Our target is a putative pre-16S rRNA nuclease from Gammaproteobacteria.

Target sequence: MSKQANVVLSLDFGTKKIGVCIAETYTGQSSPLPVLKNDEHLFDNLDKIINEWLPNLCIIGKPKEMKENFEEAHRNFFKTFKERYEISISEVNEDFTSQAVSKEHKKQEYDSYSAALIFEEWFNQNNG

Starting binder: SRYPRDLVQRLVDLREDGPPMPEAEFRRRAERIAAEYPLTPAQQALFEQIKSRLAEYARERLRAWLAAQ

Structure prediction before any mutation:
């Protein structure tokens, strides 16, 4: 085995919905998945994604400004995520300068495009 | 159906190991390896992206190797 490739899960947390992207670290290719509602079925749906893809790493964006209830919800989600899945979590500081060219993609119905941008930021920082 | 943990690694190893090969040969071998895995439609979509990128790497590697001969 020459170089190691990993399958990663990129998440864009929101209080009402969560963007989901699956990516591969050798080529940098990614596939946004349908957004998940942040409701009582969230972790059942995440279970399905985790079982389908078996990611080695979860990447999250580090929010710059948050209201108190968003911060609590964000913290509680990832605490439950860590307890439920044995998957390492890595944070990336979002740099929207590289995303300016992709403004049209932010109009898409699925917030999962933002999860793909989070992965791309991580990928550029680790391979750039 | 699950995205097999080792499928991507086998494709990376195919690109990294052995002598350079033409893009068409890489695609044929990658398809053969992938046929061993029952992929969901979502997994198939990502696999096609990965395969295409690796095929580009294979073409570039062969071109570089030929220039060095």
């Amino acid at each position: 085995m020459s170089k190691q490739a990993n399958v990663v899960l990129s998440l864009d947390f929101g209080t009402k919905k969560i963007g989901v992207c699956i990516a591969e670290t050798y080529t940098g290719q990614s596939s946004p998945l349908p957004v998940l509602k942040n409701d009582e079925h969230l972790f059942d749906n995440l279970d399905k994604i985790i079982n389908e893809w078996l990611p080695n790493l979860c990447i999250i964006g580090k929010p710059k400004e948050m209201k108190e209830n968003f911060e609590e919800a964000h913290r509680n989600f990832f605490k439950t995520f860590k307890e439920r899945y044995e998957i390492s979590i890595s944070e990336v500081n979002e740099d929207f300068t590289s995303q300016a060219v992709s403004k049209e993609h932010k109009k898409q119905e699925y917030d999962s495009y933002s999860a793909a941008l989070i992965f791309e930021e991580w990928f550029n920082q680790n391979n750039g | 159906s699950r995205y097999p943990r080792d499928l991507v690694q086998r494709l990376v190893d195919l690109r990294e190991d052995g002598p350079p090969m033409p893009e068409a040969e890489f695609r044929r071998r990658a398809e053969r390896i992938a046929a061993e895995y029952p992929l969901t439609p979502a997994q198939q979509a990502l696999f096609e992206q990965i395969k295409s990128r690796l095929a580009e790497y294979a073409r570039e590697r062969l071109r570089a190797w030929l220039a060095a001969q």

Every structure and binding outcome here is a computer prediction, with nothing measured at the bench.

## Round 1: Ala42

We begin in the binder's third helix, with tryptophan in place of Ala42, which only grazes the target's Glu52 and Trp53. The variant comes out far behind in the prediction, so the starting design remains our parent, the design we build on. No reliable bound arrangement emerges, perhaps because so large a ring has no room here.

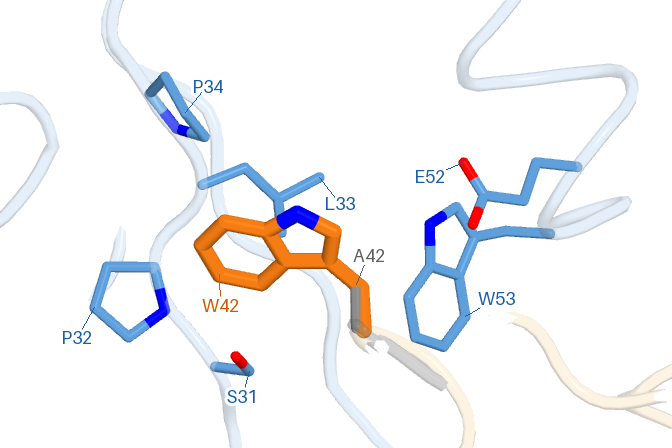
Tryptophan (orange) in place of Ala42 (gray), with target residues in blue, including Ser31, Glu52 and Trp53. These views use one predicted model apiece and draw its polar contacts as dashes; some don't hold up in repeat predictions, and the text doesn't count them.

## Round 2: Leu46

Now take phenylalanine in place of Leu46, which rests against the target's Gln29, Ser30, Ser31 and Trp53. This is predicted to weaken binding, and we set it aside. The ring keeps those partners and reaches target Ile22, Ala23 and Glu24. Elsewhere, binder Pro4 replaces Arg2 against target Leu54, and binder Glu16 leaves target Lys3, so shifts across the interface may offset the local gain.

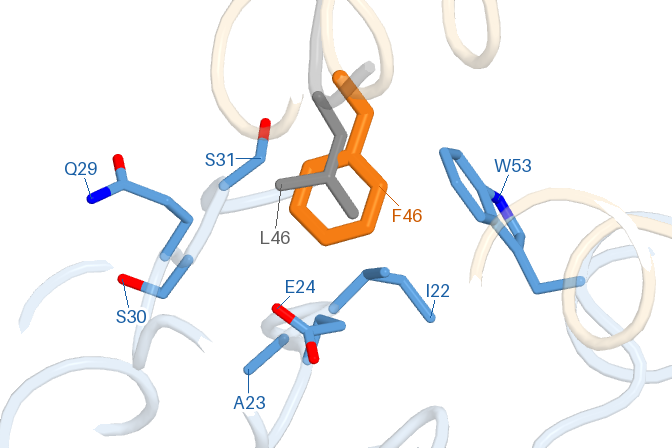
Phenylalanine in place of Leu46, among target Ile22 to Glu24, Gln29 to Ser31, and Trp53.

## Round 3: Gln43

Next is lysine in place of Gln43, which lies against target Glu52 and Trp53 and hydrogen-bonds to the Glu52 backbone. It comes out behind in the prediction. Lysine makes the same contacts, but binder Arg2, Arg5 and Thr40 lose packing, which suggests that the binder sits less snugly.

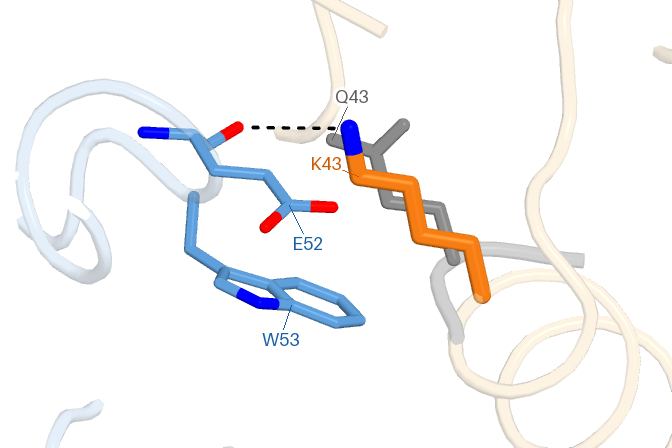
Lysine in place of Gln43, beside target Glu52 and Trp53.

## Round 4: Arg2

What about lysine in place of Arg2, a binder loop residue touching target Leu54? Predicted binding is essentially unchanged, and the parent stays. Lysine finds no lasting partner, so the arginine's contact probably contributes little.

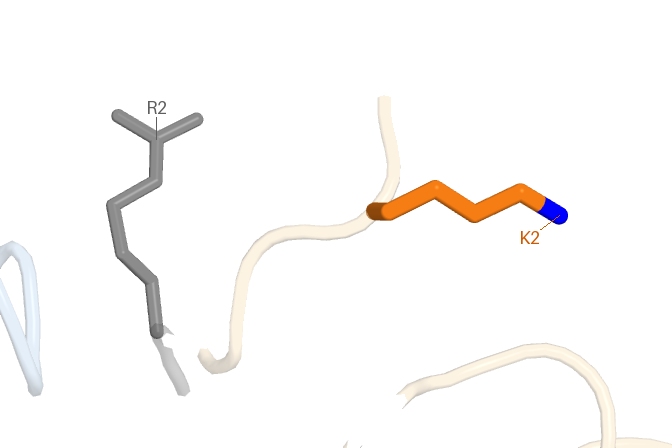
Lysine in place of Arg2, with the old binder overlaid on the new pose and no target residue near enough to draw.

## Round 5: Gln43

We return to the glutamine beside target Glu52 and Trp53, with tryptophan in place of Gln43. The mutation is predicted to destabilize the complex. The backbone hydrogen bond and the contact with Trp53 survive, but neither this residue nor binder Thr40 now nestles against Glu52. The bulky ring seems a poorer fit than glutamine.

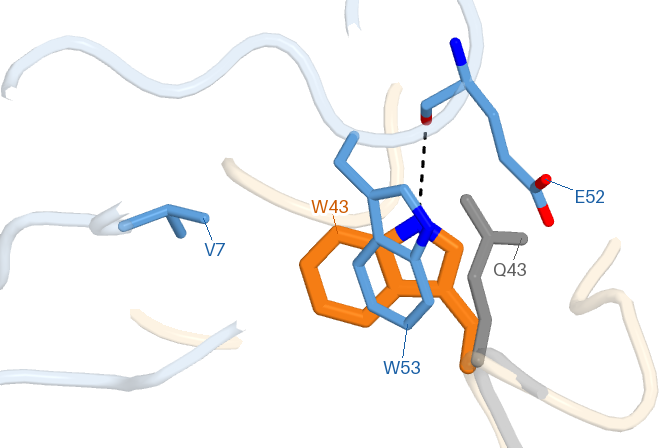
Tryptophan in place of Gln43, near target Val7, Glu52 and Trp53.

## Round 6: Arg5

Over in the first helix, we have glutamine in place of Arg5, which leans on target Leu54. This is predicted to strengthen binding, and it becomes the parent. Glutamine settles against target Asn6 and Val7 and hydrogen-bonds to the backbone of Val7 and Leu54. Binder Val8 also picks up target Ala5 and Val7, while binder Val12 reaches Ala5. An amide can both donate and accept hydrogen bonds, which likely suits this accessible backbone and lets the helix sit closer.

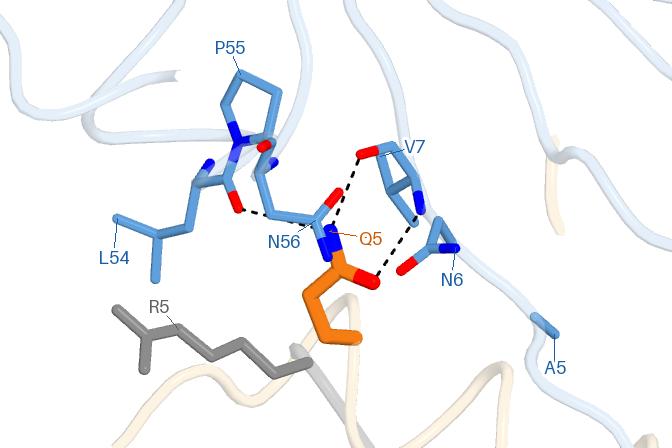
Glutamine in place of Arg5, with target Ala5 to Val7 and Leu54 to Asn56.

## Round 7: Arg53

Consider leucine in place of Arg53, a third-helix residue lying along target Thr27 and Gln29. The prediction puts it far behind the parent. Leucine touches the same residues, yet binder Val8, Val12 and Glu16 each lose packing. Arginine's length or charge may matter on this polar surface, though the local contacts don't explain so large a drop.

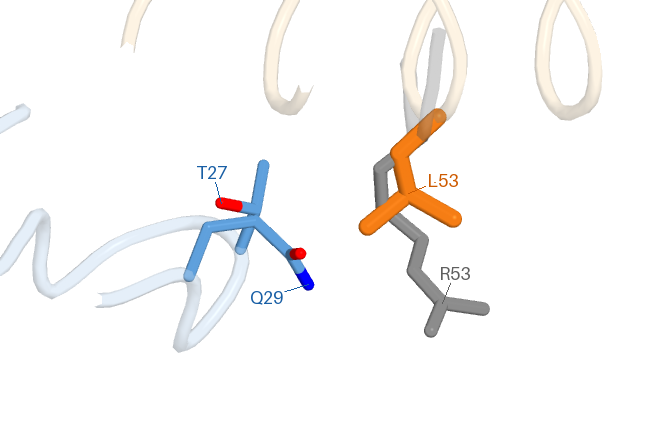
Leucine in place of Arg53, beside target Thr27 and Gln29.

## Round 8: Leu46

On the current parent, we try phenylalanine in place of Leu46, whose target neighbors are still Gln29, Ser30, Ser31 and Trp53. This time it comes out ahead in the prediction, and we carry it forward. The ring adds target Ile22, Ala23 and Glu24 as before, but nothing is lost elsewhere. Notice that the parents in rounds 2 and 8 differ only at position 5. Plausibly, binder Gln5 steadies the first helix enough for the larger ring to pay off.

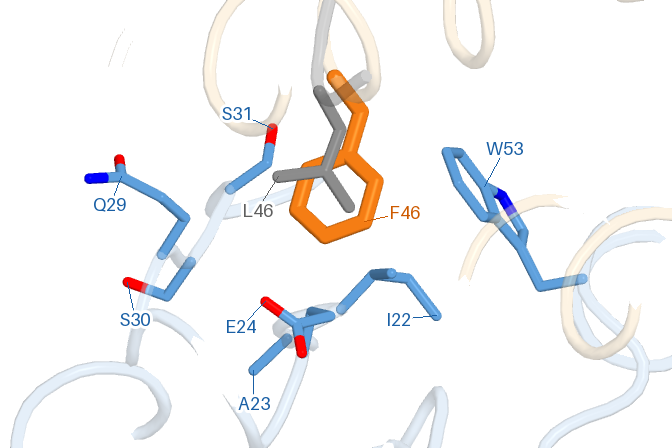
Phenylalanine in place of Leu46, with target Ile22 to Glu24, Gln29 to Ser31, and Trp53.

## Round 9: Val12

Here is isoleucine in place of Val12, which meets target Ala5 and Tyr26 from the first helix. The change is predicted to weaken binding. Isoleucine keeps both partners, and some contacts appear elsewhere, but binder Val8 loses target Val7. The extra carbon may disturb a close fit.

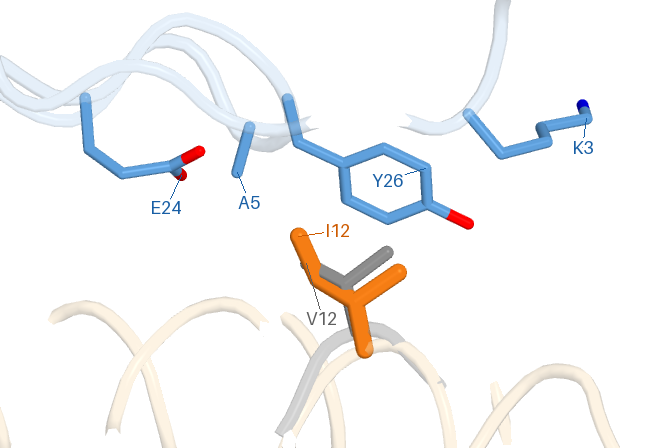
Isoleucine in place of Val12, near target Lys3, Ala5, Glu24 and Tyr26.

## Round 10: Pro22

We move to a binder loop for serine in place of Pro22, which has no persistent contact with the target. The mutation is predicted to stabilize the complex, giving us a new parent. Serine has no regular partner either, so contacts don't explain the gain. Releasing proline's backbone constraint might help, but that is a guess.

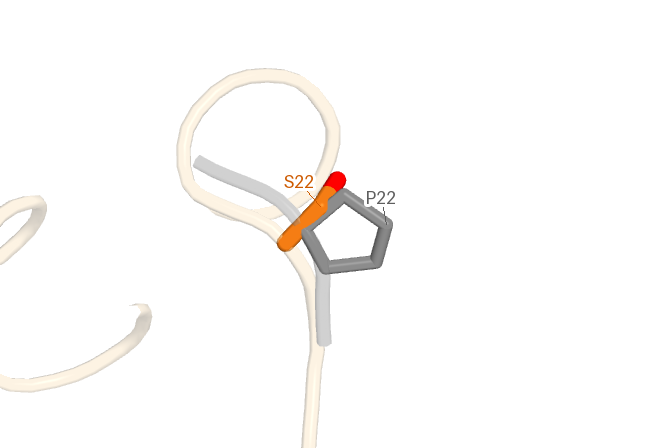
Serine in place of Pro22, with no target residue close enough to show.

## Round 11: Val12

With Ser22 in the binder, we revisit isoleucine in place of Val12, still against target Ala5 and Tyr26. Again it falls behind in the prediction. The contacts are unchanged and offer no explanation, though the repeat suggests that valine's size suits this spot.

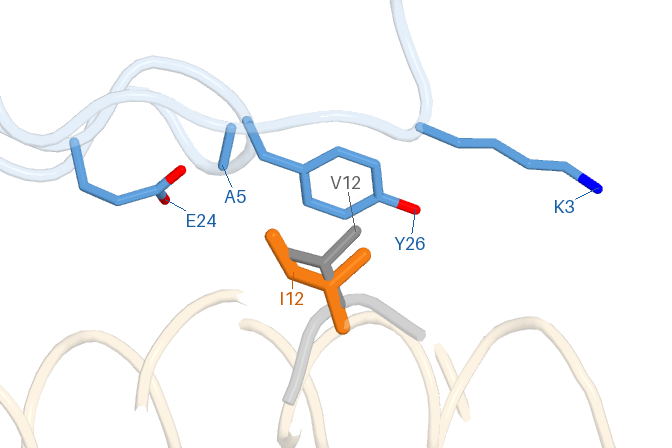
Isoleucine in place of Val12, alongside target Lys3, Ala5, Glu24 and Tyr26.

## Round 12: Arg15

A turn further along comes alanine in place of Arg15, which lies against target Tyr26. This is predicted to destabilize the complex. Alanine has no steady hold on the target, and binder Gln49 loses its hydrogen bond to the backbone of target Ser30. Reaching the tyrosine probably takes a longer side chain.

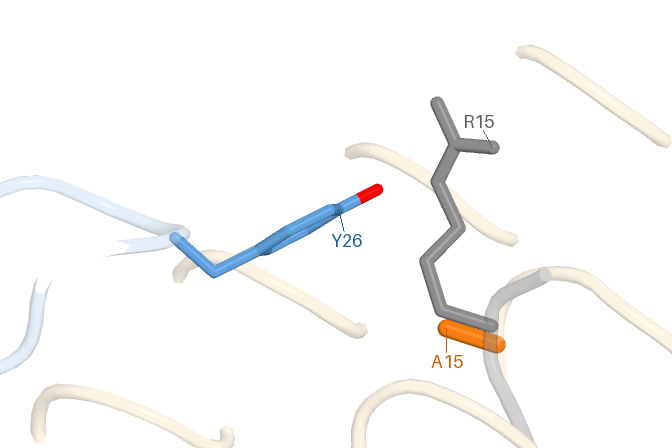
Alanine in place of Arg15, with target Tyr26.

## Round 13: Pro38

Now we put aspartate in place of Pro38, a binder loop residue with no lasting target contact. In the prediction, the parent stays ahead. Aspartate doesn't engage the target either, leaving the result unexplained by contacts. This proline may help shape the loop leading into the third helix.

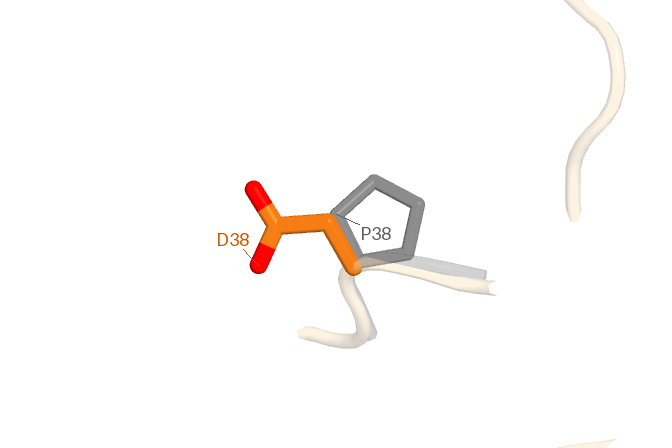
Aspartate in place of Pro38, with no target residue within drawing range.

## Round 14: Phe46

What happens with isoleucine in place of Phe46? The ring spans target Ile22 to Glu24, Gln29 to Ser31, and Trp53. The mutation is predicted to weaken binding greatly. Isoleucine retains only Ser31 and Trp53, and binder Gln49 trades its hydrogen bond to the target's Ser30 backbone for one to Ser31. Being hydrophobic is apparently not enough, as this shorter, branched side chain leaves much of the patch uncovered.

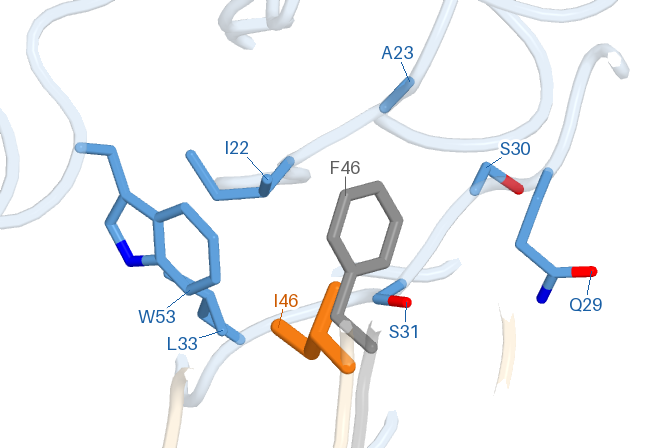
Isoleucine in place of Phe46, among target residues including Ile22, Gln29, Ser31 and Trp53.

## Round 15: Gln43

On this parent, we test lysine in place of Gln43, which still touches target Glu52 and Trp53 and bonds to the Glu52 backbone. The variant comes out behind in the prediction. Its own contacts persist, but binder Thr40 loses its hydrogen bond to Glu52, and binder Val8 and Val12 leave target Ala5. Once more, the cost seems to fall on the surrounding interface.

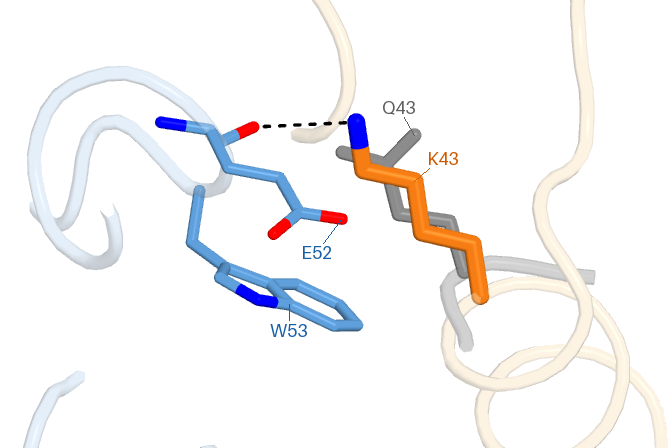
Lysine in place of Gln43, next to target Glu52 and Trp53.

## Round 16: Val12

Take threonine in place of Val12, the residue resting on target Ala5 and Tyr26. Binding is predicted to weaken, although both contacts remain. Threonine has nearly valine's shape but swaps a methyl for a hydroxyl, which is probably less comfortable against these largely nonpolar neighbors.

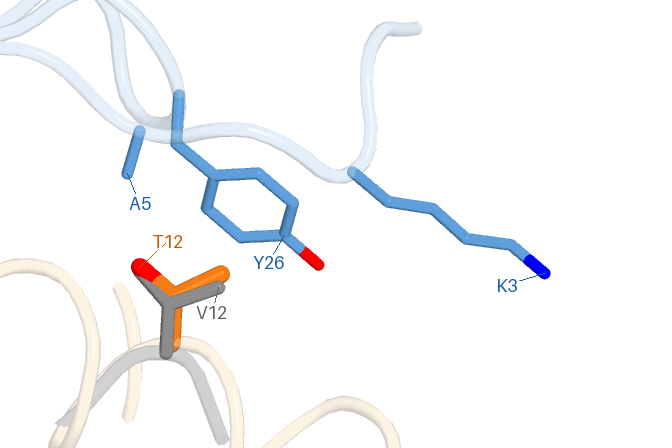
Threonine in place of Val12, near target Lys3, Ala5 and Tyr26.

## Round 17: Phe46

Next comes arginine in place of Phe46, the ring covering target Ile22 to Glu24, Gln29 to Ser31, and Trp53. This is predicted to destabilize the complex severely, and the parent stands. The binder's placement is too uncertain to read contacts from. A flexible, charged side chain is likely a poor match for a patch that accommodates a flat, nonpolar ring.

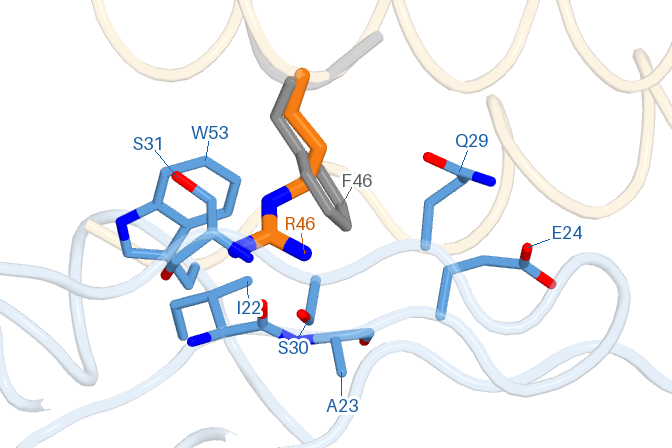
Arginine in place of Phe46, overlaid on the parent's pose, with target Ile22 to Glu24, Gln29 to Ser31, and Trp53.

## What the predictions favor

Our best design is the one from round 10, with glutamine in place of Arg5, serine in place of Pro22 and phenylalanine in place of Leu46. It comes out far ahead of the start in the prediction, with a confidently modelled interface.

Final binder: SRYPQDLVQRLVDLREDGPPMSEAEFRRRAERIAAEYPLTPAQQAFFEQIKSRLAEYARERLRAWLAAQ

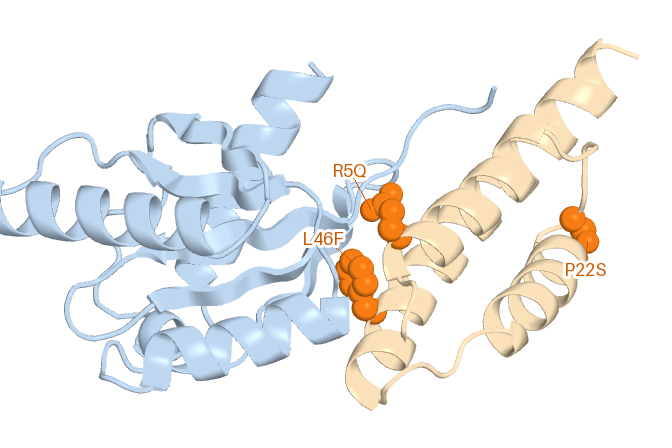
The whole final complex, with the target pale blue, the binder pale orange, and binder Gln5, Ser22 and Phe46 as orange spheres.

So what does this target want? Along the binder's first helix, the predictions favor amides that can pair with the target's backbone. In the final model, Gln5 bonds to the backbone of target Ala5 and Val7 as well as to Asn56, while binder Gln9 bonds to the backbone of target Lys3 and Ala5. Around target Tyr26, the predictions prefer a small, nonpolar valine at binder position 12 and a long arginine at 15.

On the third helix, they favor a small residue at 42, glutamine at 43 beside target Glu52 and Trp53, and arginine at 53 by target Thr27. Position 46 does best with phenylalanine reaching the target's strand at Ile22 to Glu24, a benefit seen only once binder Gln5 is present. In the binder's loops, serine at 22 and proline at 38 are preferred, for uncertain reasons.

The predictions argue most strongly against tryptophan at 42, isoleucine or arginine at 46, and leucine at 53. They also caution us against judging a side chain by its own contacts alone, since it can keep them all while the interface loosens elsewhere.